User: The target is nitrogen regulatory protein P-II from Sebaldella: MKEVKILFASYLLDTVVSEIKESGVERYLILSKITGQWRKDLKHFDNHVWPGTDSMLLLIVEDEQAQEIVDVVRKIKDDLSDRIALAVIVTPIDAVVF

The starting design is an 88-residue minibinder: HEELRRYLREIQELLAMAEEERGTLERNLAKQERKVRAMEARGISPAEIRGSLAFKLKIDVGGYLRVVEAFIARLEREIAEVRRALAQ

Predicted starting complex, target first:
């Protein structure tokens, strides 16, 4: 099994969730209103200085589904410019209890 | 006026970053609009189009572009106000 973290600019939330659900993902957590900096010219602090935040999806999936999710994220990233805030991290799980 | 000139430089830096973000969003939006128009030209139904990745991205990118455009307009007004204050 794999842990999958999808990090993205919050304005993409509806699209990312929709595409992940179409891949058959049923279990996910959304972490919202994340602030930080991807680059000097790509910041999300959601304050009076700069609008917008990041979000994260946390997924626990089988190995094959993790690859499908990476492919979905790659498709979105390739379709949008390479400057958007969108990344995916996949980590093997040693143990999990549901 | 030293504090005002520093503030002006900071706002101008924010404006430059916001304008770059607007450019990226405009290019992405135009790409999605072309894909949606291509589906329309092929006779794909409105319901099918609304479920497509291109349509979903068009909505999300378009929405945020409006947010960034409003932010740019605010920064431009603030710059004008600070410049007026510095001219006194």
């Amino acid at each position: 099994m794999k842990e999958v973290k999808i990090l993205f600019a919050s304005y993409l939330l509806d699209t990312v969730v929709s595409e992940i659900k179409e891949s058959g993902v049923e279990r996910y957590l959304i972490l919202s209103k994340i602030t930080g900096q991807w680059r000097k010219d790509l910041k999300h602090f959601d304050n009076h200085v700069w609008p917008g935040t990041d979000s994260m999806l946390l997924l626990i999936v089988e190995d094959e589904q993790a690859q499908e999710i990476v492919d979905v994220v790659r498709k979105i990233k390739d379709d949008l410019s390479d400057r958007i805030a969108l990344a995916v991290i996949v980590t093997p799980i040693d143990a999990v209890v549901f | 006026h030293e504090e005002l000139r520093r503030y002006l430089r900071e706002i101008q830096e924010l404006l430059a970053m916001a304008e770059e973000e607007r450019g990226t969003l405009e290019r992405n939006l135009a790409k999605q609009e072309r894909k949606v128009r291509a589906m329309e030209a092929r006779g794909i139904s409105p319901a099918e189009i609304r479920g497509s990745l291109a349509f979903k991205l068009k909505i999300d990118v378009g929405g945020y572009l409006r947010v960034v455009e409003a932010f740019i307009a605010r920064l431009e007004r603030e710059i004008a106000e600070v410049r007026r204050a510095l001219a006194q």

Where do they meet?

Expert: All structures and changes in binding described here are computed, not measured. The binder's first and third helices form the interface. Binder L14, M17, A18 and F71 gather around a target loop bearing V49, W50 and P51. On the target's helices, binder K56 and D60 hydrogen-bond to T15, while binder L53 lies against target E19, K75 and I76. Salt bridges link binder K56 to target E19 and E22, and binder K35 to target D79. Each design is compared with its parent, the best design so far.

User: What does M to L at position 39 do?

Expert: The design is about level with the parent in silico. Neither side chain at this first-helix position keeps a contact with the target, which probably explains why exchanging one hydrophobic residue for another matters little. The binder keeps M39.

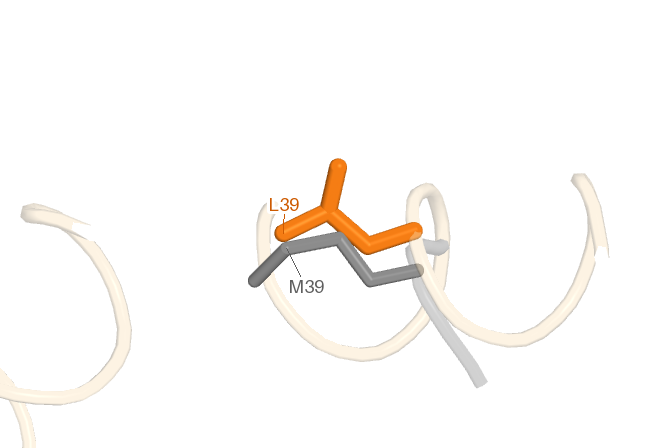
M to L at position 39, with the old side chain gray and the new one orange; target residues, blue in close-ups, are too distant to appear here. Each close-up shows one of several predicted models, with close polar atoms joined by dashes; the text follows the consensus of the predictions, so the two can differ.

User: And L to I at position 53?

Expert: It outperforms the parent in silico and is carried forward. From the third helix, isoleucine rests against target E19, K75 and I76, just as leucine does. It branches closer to the backbone, which may fit that surface better. Elsewhere, binder E21 now meets target W50 and binder T24 reaches target R83 and I84, while binder Y64 loses its hydrogen bond to the backbone of target P51.

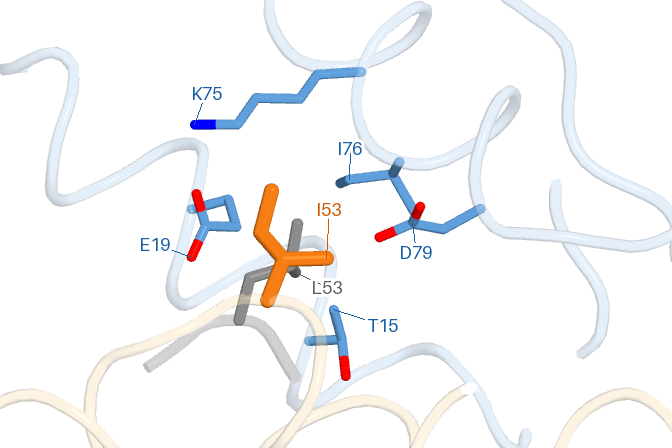
L to I at position 53, with target T15, E19, K75, I76 and D79.

User: What about L to Y at position 57 with D to I at position 60?

Expert: This pair underperforms the parent by a wide margin in silico. In the parent's third helix, L57 nestles against target T15, I76 and L80, and D60 hydrogen-bonds to target T15. The new design cannot be placed reliably on the target, so its contacts are unknown. Tyrosine may be too bulky, and an isoleucine side chain cannot hydrogen-bond, but neither change can be blamed alone.

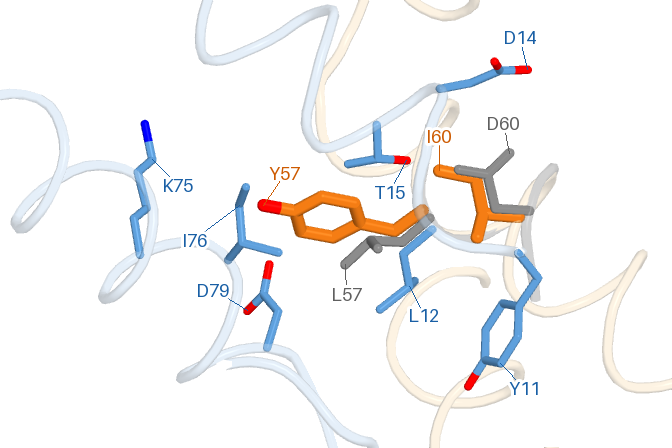
L to Y at position 57 and D to I at position 60, overlaid on the parent's pose, with target Y11, D14, T15 and I76.

User: How does G to A at position 51 fare?

Expert: In silico, it underperforms the parent. Both residues, in the second helix, only graze target E19 and E22. Binder E21 loses touch with target W50, and binder Y64 regains its bond to target P51. These contacts do not clearly explain the result.

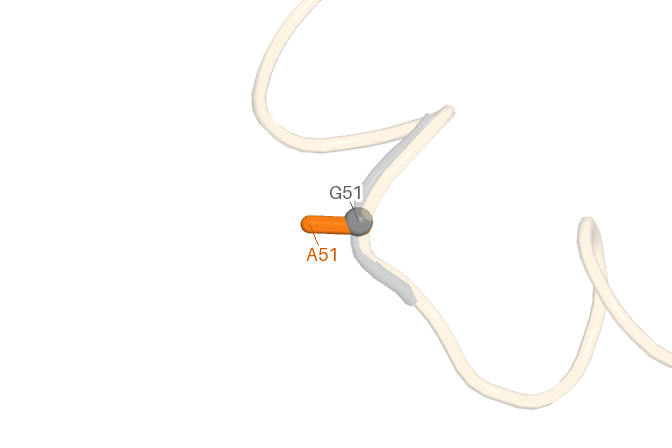
G to A at position 51, with no target residue near enough to draw.

User: What happens with E to P at position 21?

Expert: The design underperforms in silico. The parent's glutamate leans on target W50, whereas proline only brushes target D41. Binder A18 also leaves target W50, and binder T24 leaves target R83 and I84, although new polar contacts form at target D79 and L80. Proline lacks the backbone hydrogen a helix relies on, so it may distort the first helix.

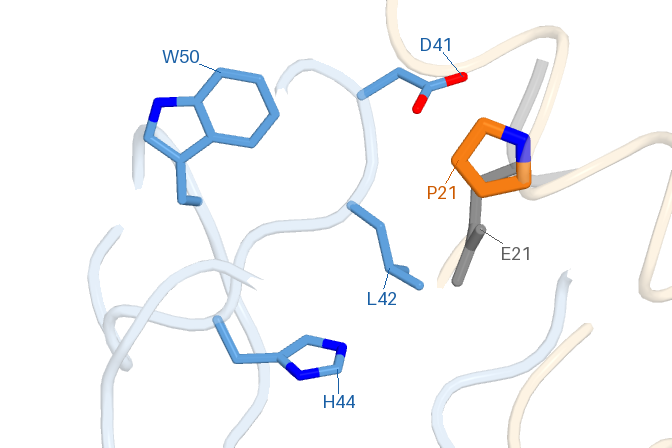
E to P at position 21, with target D41, L42, H44 and W50.

User: And F to E at position 71?

Expert: It roughly matches the parent in silico, so F71 stays. This third-helix phenylalanine covers target V49, W50 and P51, while glutamate makes no lasting contact. Removing an aromatic ring from a hydrophobic patch might be expected to cost something, so the result suggests this contact contributes less than it appears to.

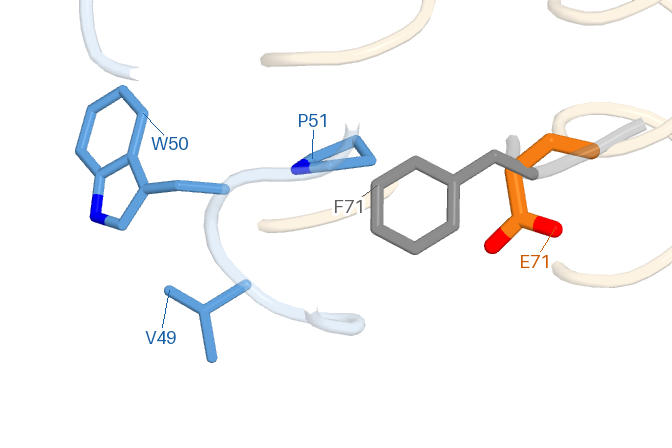
F to E at position 71, with target V49, W50 and P51.

User: What of K to H at position 31 together with K to E at position 56?

Expert: Together they heavily underperform the parent in silico. Binder K31, in the first helix, hydrogen-bonds to the backbone of target D78 and D79. Binder K56, in the third, bonds to target T15 and S18 and pairs with the charges of target E19 and E22. No dependable arrangement is predicted for the new design. A glutamate facing those acidic residues would plausibly be repelled, though its effect cannot be separated from the histidine's.

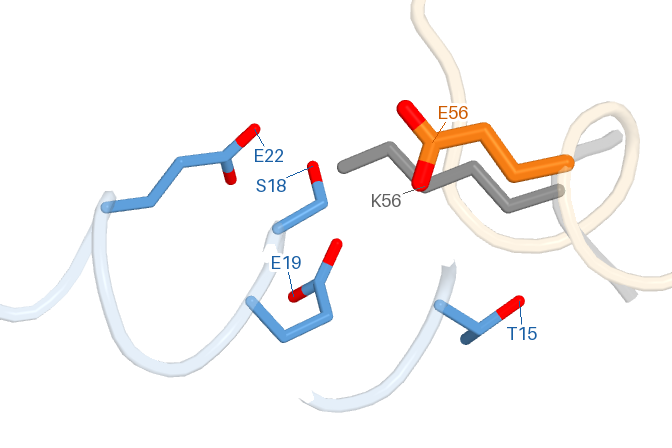
K to E at position 56, overlaid on the parent's pose, with target T15, S18, E19 and E22.

User: How about K to Y at position 35?

Expert: Tyrosine underperforms the parent's lysine in silico. The lysine reaches from the first helix to form a salt bridge with target D79, which the uncharged ring hardly meets. Losing that pairing is a likely cause, though the contacts of binder E21 with target W50 and the hydrogen bond from binder T24 to target R83 also go.

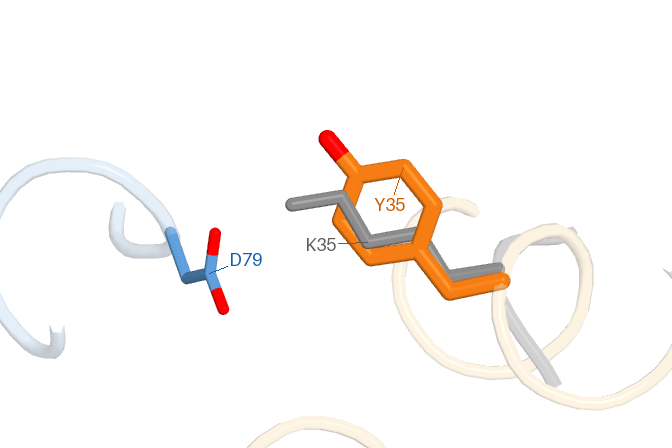
K to Y at position 35, with target D79.

User: What does A to L at position 18 give?

Expert: It gives a design that underperforms in silico. Alanine sits against target W50, while leucine meets target P51 instead. Nearby, binder E20 and E21 lose their packing against target R83 and W50, respectively. The larger side chain may nudge the first helix out of place, at a cost that new third-helix contacts with target H48 do not repay.

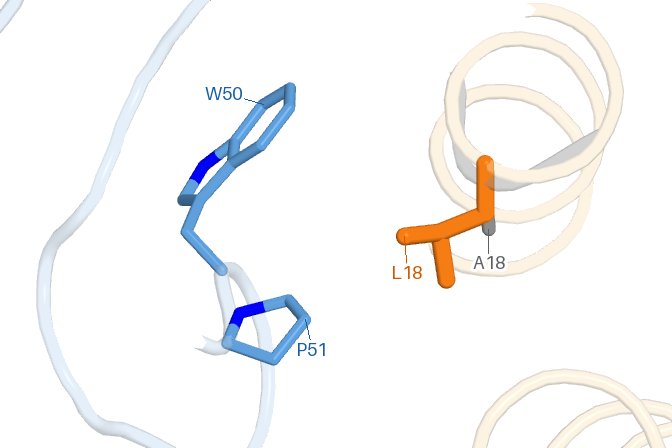
A to L at position 18, with target W50 and P51.

User: And E to Y at position 20 with D to S at position 60?

Expert: In silico, the combination greatly underperforms the parent. In the first helix, tyrosine replaces a salt bridge to target R83 with a hydrogen bond. In the third, serine still bonds to target T15 and adds a bond to the backbone of target Y11. The changes also remove like-charge encounters with target D41 and D14, so the contacts do not readily explain so large a drop. The lost salt bridge may contribute, but neither change is tested alone.

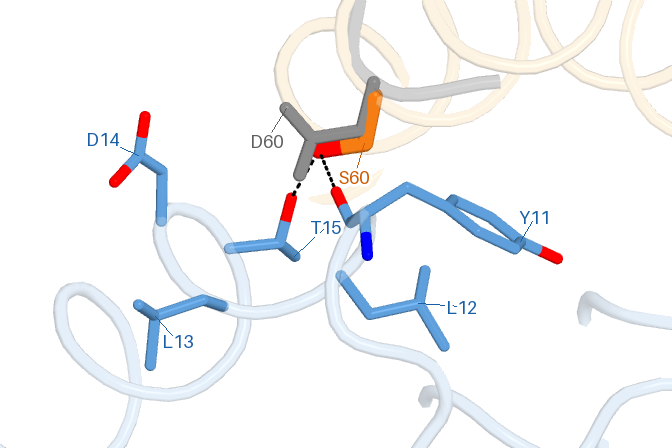
D to S at position 60, with target Y11, L12, D14 and T15.

User: What about L to S at position 14 with G to R at position 63?

Expert: This design outperforms the parent in silico, and both changes join I53. In the first helix, leucine simply touches target V49, whereas serine hydrogen-bonds to that residue's backbone and lies against both it and target W50. Binder Y7 and E10 also reach this loop, with E10 bonding to target W50, while binder A18 and E21 let go of it. In the third helix, arginine forms a salt bridge with target D14 where glycine has no stable contact. Either change, or both, could account for the gain.

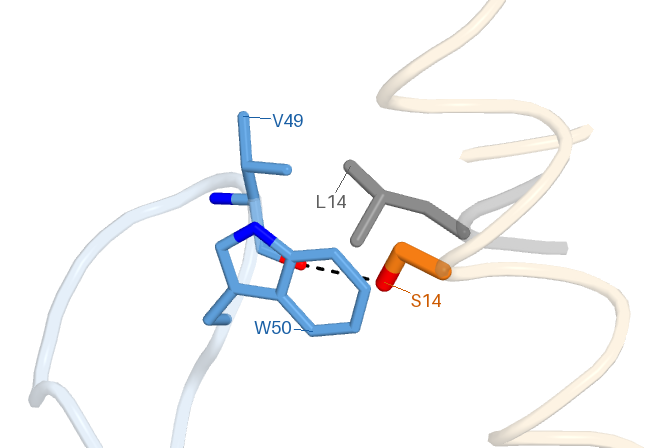
L to S at position 14, with target V49 and W50.

User: How does M to A at position 17 compare?

Expert: Alanine outperforms methionine in silico, making this design the parent. Both touch target D41 and W50 from the first helix. Elsewhere, binder N28 trades a hydrogen bond to the backbone of target D79 for contact with target L80. The shorter side chain may let the helix settle more comfortably, though the contacts alone do not show why.

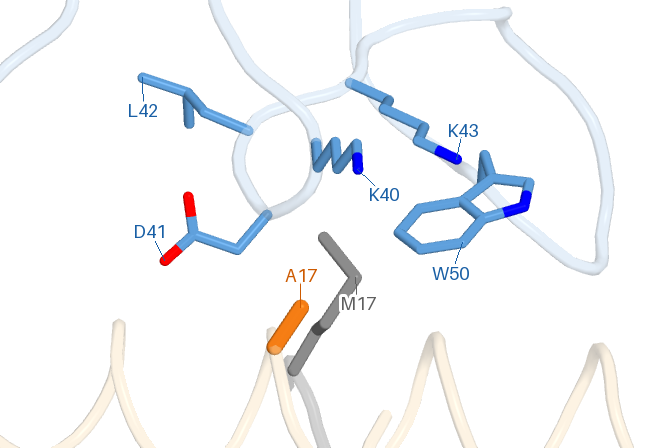
M to A at position 17, with target K40, D41, L42, K43 and W50.

User: And S to F at position 14?

Expert: It underperforms the parent severely in silico. Phenylalanine still touches target V49 but gives up serine's bond to that backbone and its contact with target W50. Binder Y7 loses its bond to target H48, and binder E10 comes away from target V49 and W50. The ring probably holds the first helix too far from the loop.

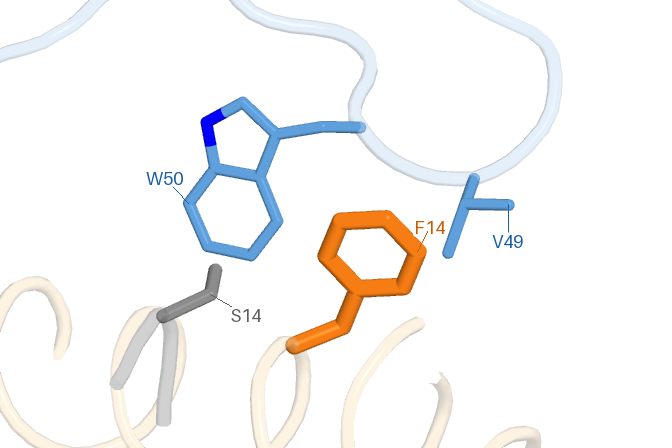
S to F at position 14, with target V49 and W50.

User: What does K to R at position 35 do?

Expert: The two designs perform about equally in silico, and the binder retains K35. Arginine preserves the salt bridge with target D79. Taken with the tyrosine result, this suggests that positive charge matters more here than the side chain's exact shape.

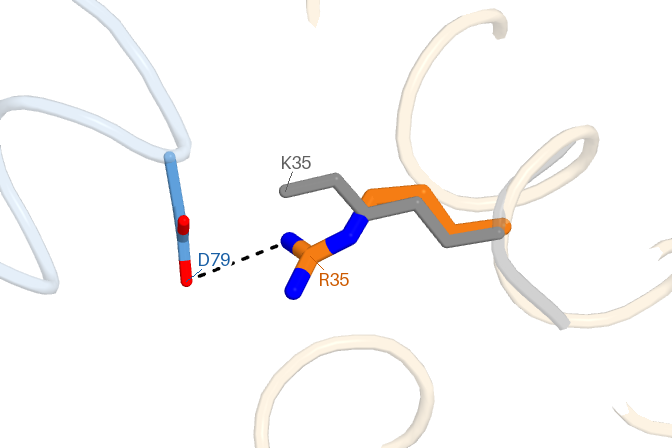
K to R at position 35, with target D79.

User: How about E to A at position 13 with S to L at position 14?

Expert: By a large margin, this design underperforms in silico. Alanine loses the glutamate's contact with target W50. Leucine touches that tryptophan but lacks serine's bond to target V49, and the hydrogen bonds from binder Y7 and E10 to the loop disappear. The resemblance to the phenylalanine design points to bulk at binder position 14, although the neighbouring first-helix change may share responsibility.

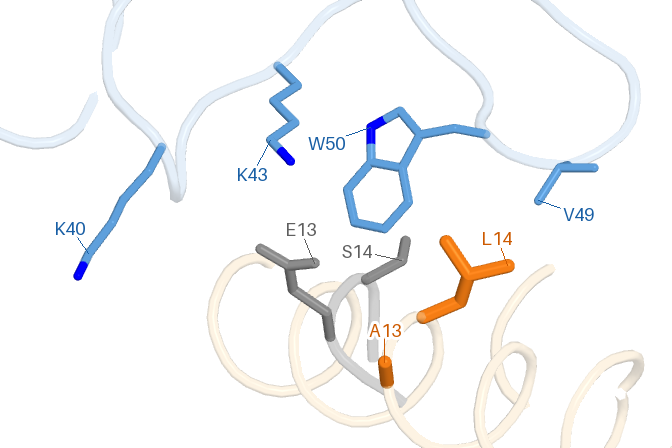
S to L at position 14 and E to A at position 13, with target K40, K43, V49 and W50.

User: And L to Y at position 75?

Expert: The design strongly underperforms the parent in silico. Leucine, in the third helix, only skims target H48. Tyrosine hydrogen-bonds to the backbone of target V49, and binder E78 gains a bond to target H48, but binder E10 loses its bond to target W50. The ring may disturb how the loop meets the first helix, though the size of the drop is not evident from the contacts.

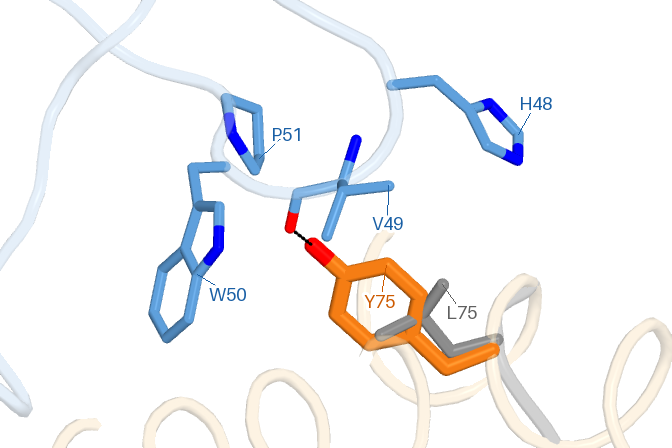
L to Y at position 75, with target H48, V49, W50 and P51.

User: Which design is best overall?

Expert: It combines L to S at position 14, M to A at position 17, L to I at position 53 and G to R at position 63. It far outperforms the starting design in silico, and its interface is predicted with confidence.

Its sequence is: HEELRRYLREIQESLAAAEEERGTLERNLAKQERKVRAMEARGISPAEIRGSIAFKLKIDVGRYLRVVEAFIARLEREIAEVRRALAQ

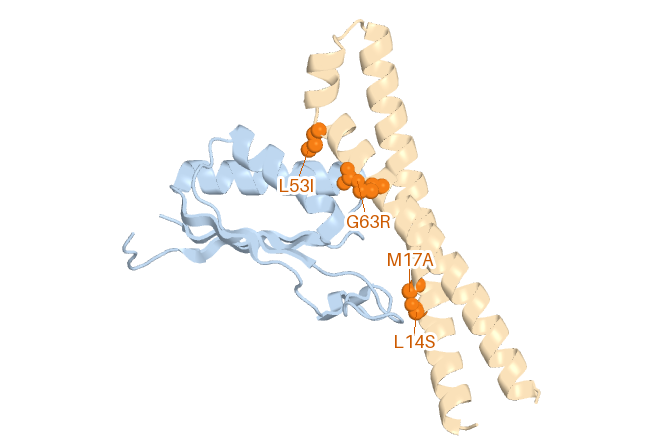
The whole final complex, with the target pale blue, the binder pale orange and side chains that differ from the start as orange spheres.

User: What does this target want from a binder?

Expert: At the target loop from H48 to P51, the predictions favor small side chains on the binder's first helix: a hydrogen-bonding serine at 14 and alanines at 17 and 18, with binder Y7 and E10 supplying further hydrogen bonds.

Along the target's helices, they favor isoleucine at binder position 53 and a positive charge at 35, facing target D79. They also support keeping binder L57 for hydrophobic contact, K31 and D60 for hydrogen bonds, and E20 and K56 for salt bridges, although that evidence comes from paired changes. Binder R63 is never tested alone, and its salt bridge is not among the final design's predicted contacts.

Binder positions 39 and 71 tolerate the changes tried. The predictions disfavor bulky residues at 14 and 18, proline at 21, alanine in place of glycine at 51, and tyrosine at 35 or 75.